A site built mostly from β-strands poses a mixed chemical problem: nonpolar side chains lie beside charged groups, amides and exposed backbone, and a partner must displace water from the former without leaving the latter unpaired. Here the site belongs to a WYL domain-containing protein from Paenibacillus, and the binder is an antibody Fv.

Target sequence: MQIQIGQRIEIVYQDRSGKITQRIIDVNGIRNGRIRATCLRNGAPRVFLYNNILAWQPVNKGGAIA

Starting design: VH: QVQLVQSGAEVKKPGSSVKVSCKASGGTLSNLAVSWVRQAPGQGLEWMGWIFPLRGFANYAQKFQGRVIITADESSNTAYMELNSLKSEDTAVYYCAKTLGRTRKDKSGGFVFALGIWGQGTMVTVSS VL: DIVLTQTPLSLPVSLGDQASISCRSSQSLLNEYGVNRFHWYLQKPGQSPKLLIYKASYRYSGVPDRFSGSGSGTDFTLKISRVEAEDLGVYFCSQSDLSYPITFGAGTKLELK

Co-folded model of the target and the binder:
Amino acid sequence: MQIQIGQRIEIVYQDRSGKITQRIIDVNGIRNGRIRATCLRNGAPRVFLYNNILAWQPVNKGGAIA
Amino acid sequence: QVQLVQSGAEVKKPGSSVKVSCKASGGTLSNLAVSWVRQAPGQGLEWMGWIFPLRGFANYAQKFQGRVIITADESSNTAYMELNSLKSEDTAVYYCAKTLGRTRKDKSGGFVFALGIWGQGTMVTVSS
Amino acid sequence: DIVLTQTPLSLPVSLGDQASISCRSSQSLLNEYGVNRFHWYLQKPGQSPKLLIYKASYRYSGVPDRFSGSGSGTDFTLKISRVEAEDLGVYFCSQSDLSYPITFGAGTKLELK
């Protein structure tokens, strides 16, 4: 039940403003409570704080990307 | 196969509080959100709030903000809903429900957020 | 809050009839990933609600194939091809979005004529 580098996951994330969003990301790196990822929506790199992930689950890489 | 078992029926006086428990078996609460939904006699369904047990983060419908406290205890695998300052219009069946987790049936993947597993309900009667 | 309007509120049927229930949302439920965050529940008399259809069109585990869901965005339909006695009860539509509270339609009571 741990996030792994190379996974595609969906996260429920609370950002700095307190807004809760849902995102699908490809995990590129994990260090010091930070997850370096690519957002599938726009292909952009993002850094997510592990402690701000409220929930997550694996996503099939062959699945639909909305 | 997760099952949710709730605490028993309660009769309360106006102005008091009630705390309903929702214990999971056959799985953990912590992988997704748990919602509380109530249904007054003869009425529809009203969402009260949810908790993401992983971080203990709860969010409430505006109507209940300030009167409801939703918590989760990972060690006992139990979620709780406490409703304060009870009024007669709070008479209802209170349900806990768990968001569907992983689903591999549909090719879209991702969180479903549907309420896939429901407790049996807890009747709370508020009368003088 | 997202308002869901169900029609009809009462649907009298004979066993074996086809039934159709509509739900309209005050705003689109289609997210940026092309997923409708819209679901159908059945509450049989004296029971908790049970999930029937999720993401507008996917049948939940154990739901017979006589139930089908369709629609996208703001307009959704639940159809029962041949109503059986076990299908009687109240049907609720629902939406679930992280940015909005979960809301339900008022319900459609499926009952015998």

All structures are computed, and each effect comes from comparing modelled interfaces rather than from measurement. Heavy- and light-chain residues carry the prefixes H: and L: and are numbered sequentially along each chain; unprefixed residues belong to the target.

## Trial 1: H:113 and L:98

H:Phe113→Tyr in CDR-H3 accompanies L:Leu98→Phe in CDR-L3. Both original residues touch Val12, and the leucine also meets Thr21 and Gln22. When the pair is introduced, the predicted complex is about as tight, so the start remains the working design. The tyrosine leaves Val12 for Gln22 and a hydrogen bond to Glu10, while L:Phe98 keeps only Val12. Gains and losses may cancel.

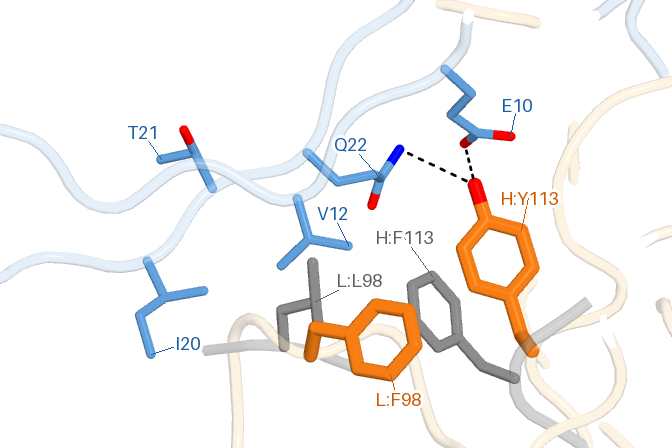
L:Leu98→Phe and H:Phe113→Tyr near Glu10, Val12 and Gln22, with old side chains gray, new ones orange and target residues blue. Here and below, any dashes link polar atoms that lie close in one sampled model; the text goes by what most predictions agree on, which may be fewer bonds.

## Trial 2: H:57, H:102 and H:104

H:Phe57→Thr replaces a CDR-H2 ring lying against Gln14, Ile20 and Leu54. In CDR-H3, H:Arg102→Pro alters a residue whose backbone bonds to Gln57, and H:Arg104→Pro one without steady contact. These mutations likely make the binder neither tighter nor looser in the model, and are dropped. Threonine retains Leu54, and H:Pro102 rests against Gln57 without the hydrogen bond. The ring's wider reach appears dispensable.

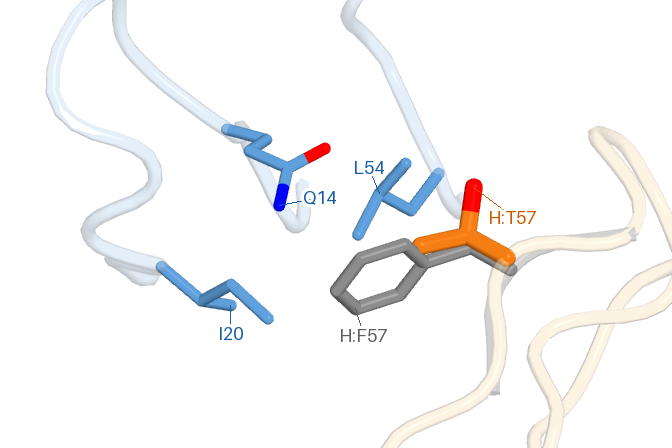
H:Phe57→Thr beside Gln14, Ile20 and Leu54.

## Trial 3: H:110 and H:111

H:Gly110→Leu and H:Phe111→Asn change CDR-H3 neighbors whose backbones bond to Gln57 and Glu10, respectively. The ring also covers Glu10 through Val12 and Ala55 through Gln57. The variant is predicted to bind more strongly and becomes the working design. Leucine reaches Glu10, Gln22 and Ile24, and the asparagine backbone bonds to Glu10 and Gln22. Together, these contacts may outweigh the lost aromatic packing.

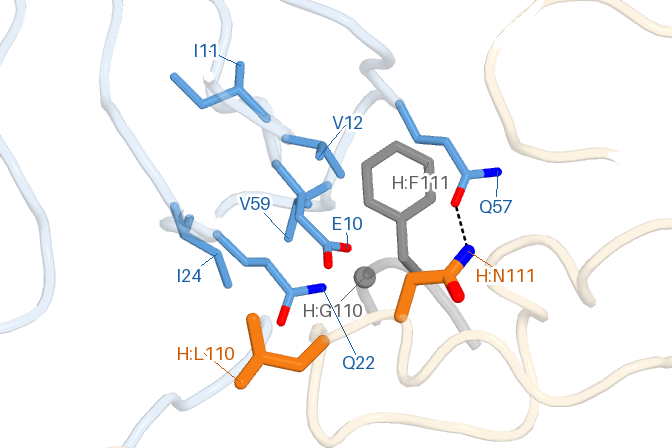
H:Gly110→Leu and H:Phe111→Asn among Glu10, Val12, Gln22, Ile24 and Gln57.

## Trial 4: H:32, H:52 and H:113

H:Leu32→Phe changes a CDR-H1 contact with Gln57. H:Phe52→Leu replaces a CDR-H2 ring on Val12, Leu54 and Ala55, and H:Phe113→Leu another ring on Val12. With these, the modelled binder may well bind far less avidly, and they are discarded. H:Phe32 still meets Gln57, but H:Leu52 loses Ala55 and H:Leu113 loses steady contact. Leucines probably fill the space around Val12 less well than rings.

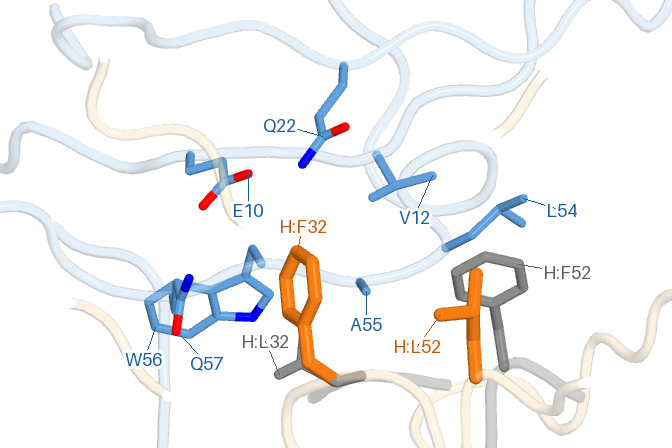
H:Phe52→Leu and H:Leu32→Phe with Val12, Leu54, Ala55 and Gln57.

## Trial 5: H:52, L:32 and L:98

H:Phe52→Asp replaces the same CDR-H2 ring. L:Glu32→Asp shortens a CDR-L1 residue whose backbone bonds to Arg41, and L:Leu98→Val trims one touching Gln22. When these are introduced, the predicted complex is far weaker, and the working design stands. No reliable binding geometry emerges, so new contacts cannot be assigned. The cost of burying a carboxylate against nonpolar residues is one plausible cause.

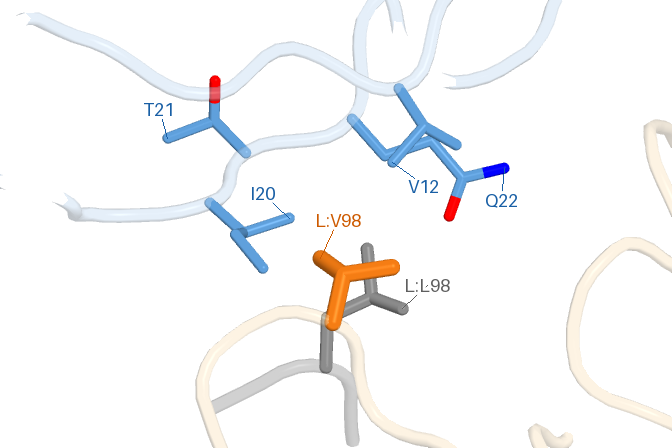
L:Leu98→Val near Val12, Ile20, Thr21 and Gln22.

## Trial 6: H:54 and H:57

H:Leu54→Arg changes a CDR-H2 contact with the target's own Leu54, and H:Phe57→His changes the ring on Gln14, Ile20 and Leu54. The pair likely makes a looser binder in the model and is set aside. Arginine bonds to Tyr50 and lies against Trp56, while histidine keeps only Leu54. The new hydrogen bond may not repay the lost leucine packing and the cost of desolvating a charge.

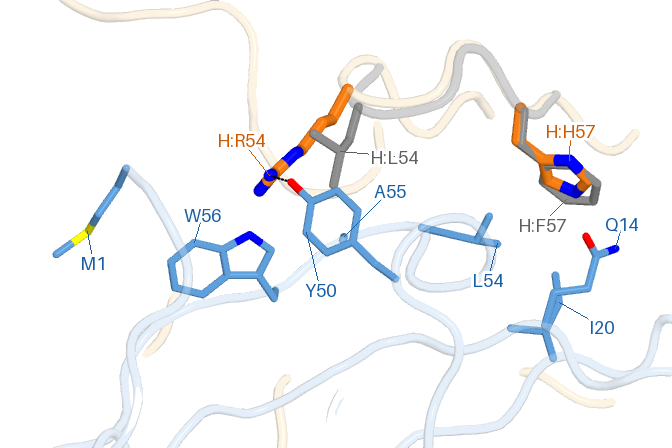
H:Leu54→Arg and H:Phe57→His with Gln14, Ile20, Tyr50, Leu54 and Trp56.

## Trial 7: H:54, L:32 and L:99

H:Leu54→Arg now joins L:Glu32→Lys and L:Ser99→Ala. The old residues respectively touch Leu54, bond through the backbone to Arg41, and graze Lys19. The modelled variant probably binds less strongly and is not kept. The new arginine bonds to Tyr50 and the Ile53 backbone, while H:Arg55 loses its bonds to both residues. Lysine brings positive charge near Arg41. Competition and repulsion may both contribute.

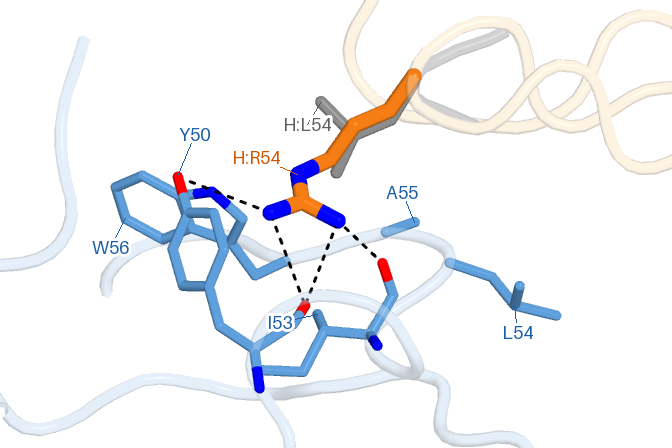
H:Leu54→Arg near Tyr50, Ile53 and Leu54.

## Trial 8: H:111 and L:37

H:Asn111→Phe restores the ring where the backbone bonds to Glu10 and Gln22, and L:Arg37→Glu replaces a CDR-L1 hydrogen-bond partner of Gln22. With both, the modelled binder may well bind more avidly, and it becomes the working design. The phenylalanine keeps the Glu10 bond and covers Glu10, Val12 and Ala55 through Gln57; the glutamate only brushes Gln22. Aromatic packing alongside H:Leu110 could explain the gain, although the charge reversal may share in it.

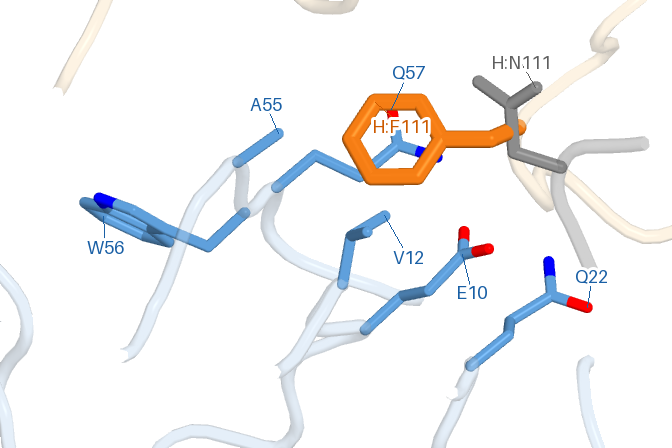
H:Asn111→Phe among Glu10, Val12, Ala55, Trp56 and Gln57.

## Trial 9: L:33

L:Tyr33→Phe removes the hydroxyl from a CDR-L1 residue that touches Arg23, Ile24 and Ile65 and bonds to the Ile24 backbone. When it is introduced, the predicted complex is tighter, and the mutation is carried forward. The ring settles on Gln22 and Ile24 without that bond. The hydroxyl perhaps costs more to strip of water than its bond returns.

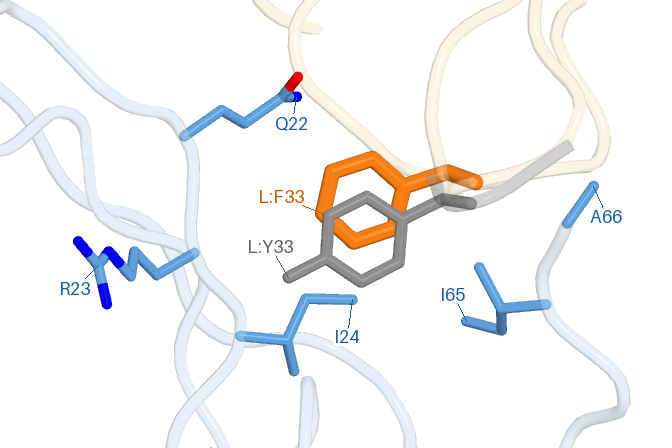
L:Tyr33→Phe beside Gln22, Arg23, Ile24 and Ile65.

## Trial 10: H:52, H:102 and H:113

H:Phe52→Trp enlarges the ring on Val12 and Leu54, H:Arg102→Gly removes a side chain bonded to Gln57 and the Pro58 backbone, and H:Phe113→Gln replaces a Val12 contact. The set is expected to make a much looser binder and is dropped. Tryptophan adds Ala55, glycine makes no lasting contact, and glutamine trades Val12 for a bond to Gln22. The losses presumably outweigh any added packing.

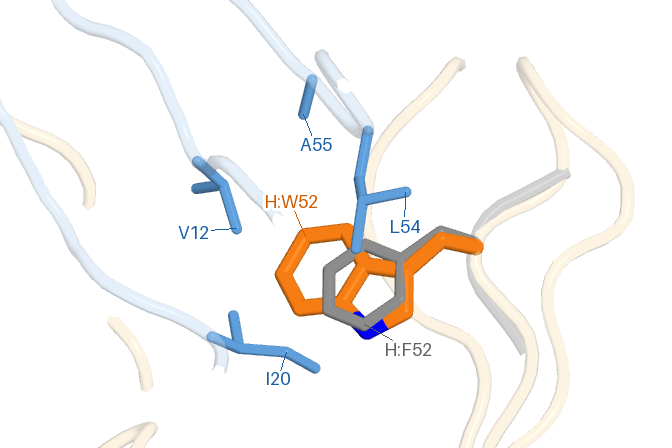
H:Phe52→Trp with Val12, Leu54 and Ala55.

## Trial 11: H:54, H:57 and L:33

H:Leu54→Arg and H:Phe57→Leu alter two partners of Leu54, the second also touching Gln14 and Ile20. L:Phe33→Arg replaces the ring on Gln22 and Ile24. The computed variant probably binds far less strongly, leaving the working design unchanged. H:Arg54 again takes the Ile53 bond from H:Arg55, H:Leu57 keeps only Leu54, and L:Arg33 bonds to Gln22 but leaves Ile24. Charged groups seem poor substitutes for these nonpolar contacts.

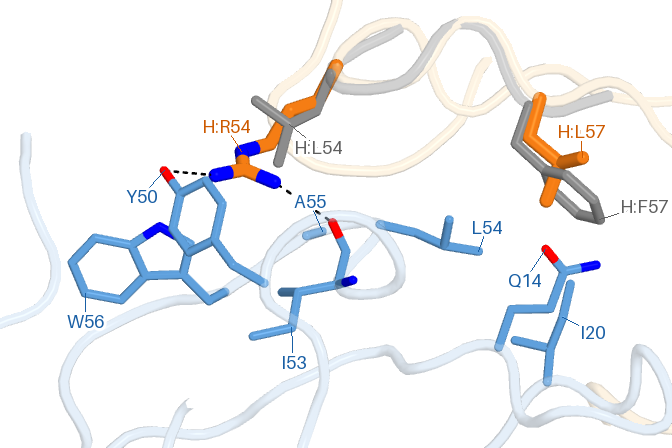
H:Leu54→Arg and H:Phe57→Leu near Ile20, Tyr50, Ile53 and Leu54.

## Trial 12: H:55 and L:33

H:Arg55→Glu reverses the charge of a CDR-H2 residue bonded to the backbones of Tyr50, Asn51 and Ile53. L:Phe33→Tyr returns the hydroxyl to the ring on Gln22 and Ile24. With these, the modelled binder may well bind far less avidly, and neither is kept. Tyrosine regains its Ile24 bond, but glutamate merely touches Leu54. A carboxylate cannot donate hydrogen bonds to backbone carbonyls, which probably compounds the cost of undoing trial 9.

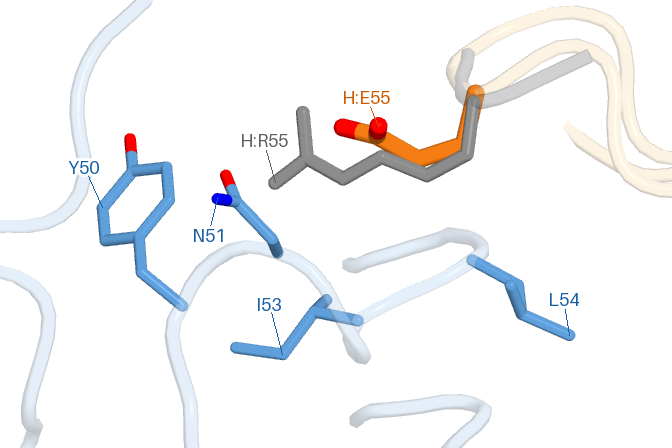
H:Arg55→Glu with Tyr50, Asn51, Ile53 and Leu54.

## Trial 13: H:53, H:57 and H:109

H:Pro53→Leu changes a CDR-H2 residue without steady contact, H:Phe57→Thr removes the ring on Gln14, Ile20 and Leu54, and H:Gly109→Ser alters a CDR-H3 residue whose backbone bonds to Gln57. When these are introduced, the predicted complex is tighter, and all enter the working design. Leucine still makes no steady contact, threonine keeps Leu54, and serine preserves the bond. Nearby, H:Arg55 gains a hydrogen bond to Asn51. The contacts offer no clear explanation; loop conformation may matter.

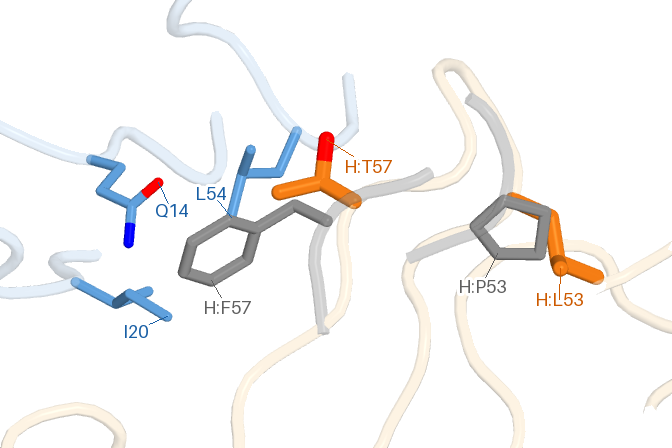
H:Phe57→Thr and H:Pro53→Leu with Gln14, Ile20 and Leu54.

## Trial 14: H:106, H:111 and L:33

H:Asp106→Leu changes a CDR-H3 residue whose backbone bonds to Asn60. H:Phe111→Val removes the ring spanning Glu10, Val12 and Ala55 through Gln57, and L:Phe33→Ala the ring on Gln22 through Ile24 and Ile65. The set likely makes a far looser binder in the model and is discarded. The binder shifts position, leucine and alanine lose steady contact, and valine packs only against Glu10, though its backbone bonds to Glu10 and Gln22. The smaller side chains probably leave too much surface uncovered.

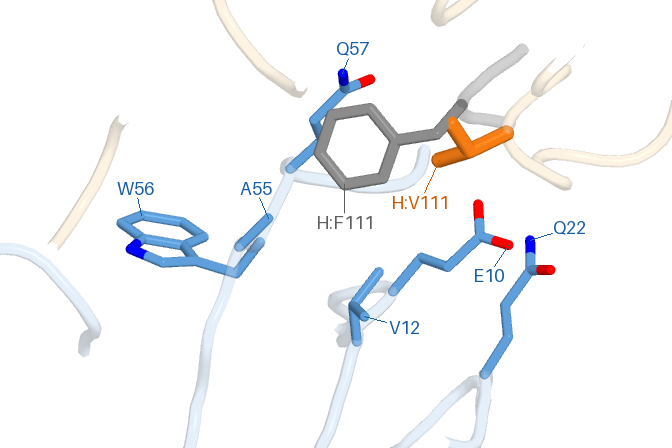
H:Phe111→Val among Glu10, Val12, Gln22 and Trp56.

## Trial 15: H:52, H:54 and H:55

H:Phe52→Gly removes the ring on Val12 and Leu54, H:Leu54→Ile reshapes a Leu54 contact, and H:Arg55→Ser shortens the partner of Tyr50, Asn51 and Ile53. The variant is predicted to bind far less strongly and is not adopted. It cannot be placed reliably on the target, so its contacts are unknown. Losing both ring and guanidinium plausibly unseats CDR-H2.

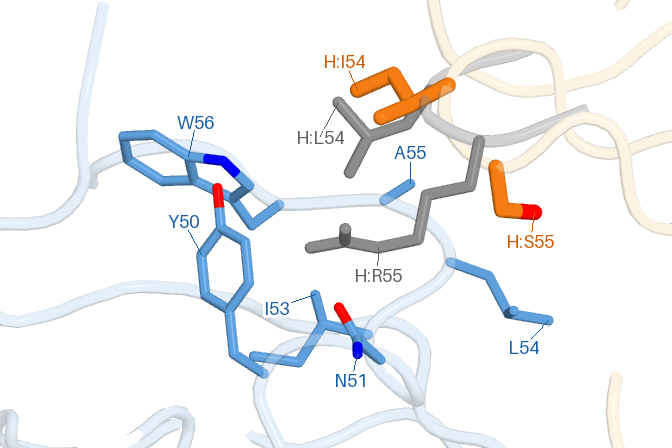
H:Arg55→Ser and H:Leu54→Ile, laid onto the earlier design's pose, near Tyr50, Asn51, Ile53 and Leu54.

## What the site favors

The best design is that of trial 13, with a confidently modelled interface and much stronger predicted binding than the start. It carries H:Pro53→Leu, H:Phe57→Thr, H:Gly109→Ser, H:Gly110→Leu, L:Tyr33→Phe and L:Arg37→Glu.

Final design: VH: QVQLVQSGAEVKKPGSSVKVSCKASGGTLSNLAVSWVRQAPGQGLEWMGWIFLLRGTANYAQKFQGRVIITADESSNTAYMELNSLKSEDTAVYYCAKTLGRTRKDKSSLFVFALGIWGQGTMVTVSS VL: DIVLTQTPLSLPVSLGDQASISCRSSQSLLNEFGVNEFHWYLQKPGQSPKLLIYKASYRYSGVPDRFSGSGSGTDFTLKISRVEAEDLGVYFCSQSDLSYPITFGAGTKLELK

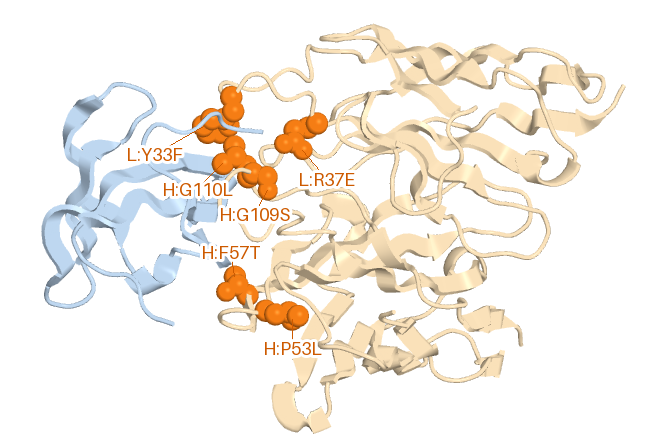
The final complex, with the target pale blue, the binder pale orange and side chains that differ from the start as orange spheres.

The predictions favor phenylalanines at H:52, H:111 and H:113 around Val12, with leucine at H:110 and phenylalanine at L:33 over Ile24. In CDR-H2 they favor leucine at H:54 against Leu54 and arginine at H:55 to donate hydrogen bonds to the target backbone, while threonine suffices at H:57. Polar support comes from CDR-H3 backbone bonds to Glu10, Gln57 and Asn60, and from a salt bridge between L:Glu32 and Arg41.

They generally disfavor smaller or polar replacements for those four rings, although asparagine at H:111 is accommodated beside H:Leu110. They also weigh against removing H:Arg55, placing a competing arginine at H:54, or facing Arg41 with positive charge. Only the preference for phenylalanine over tyrosine at L:33 rests on an isolated mutation; the others are inferred from combinations.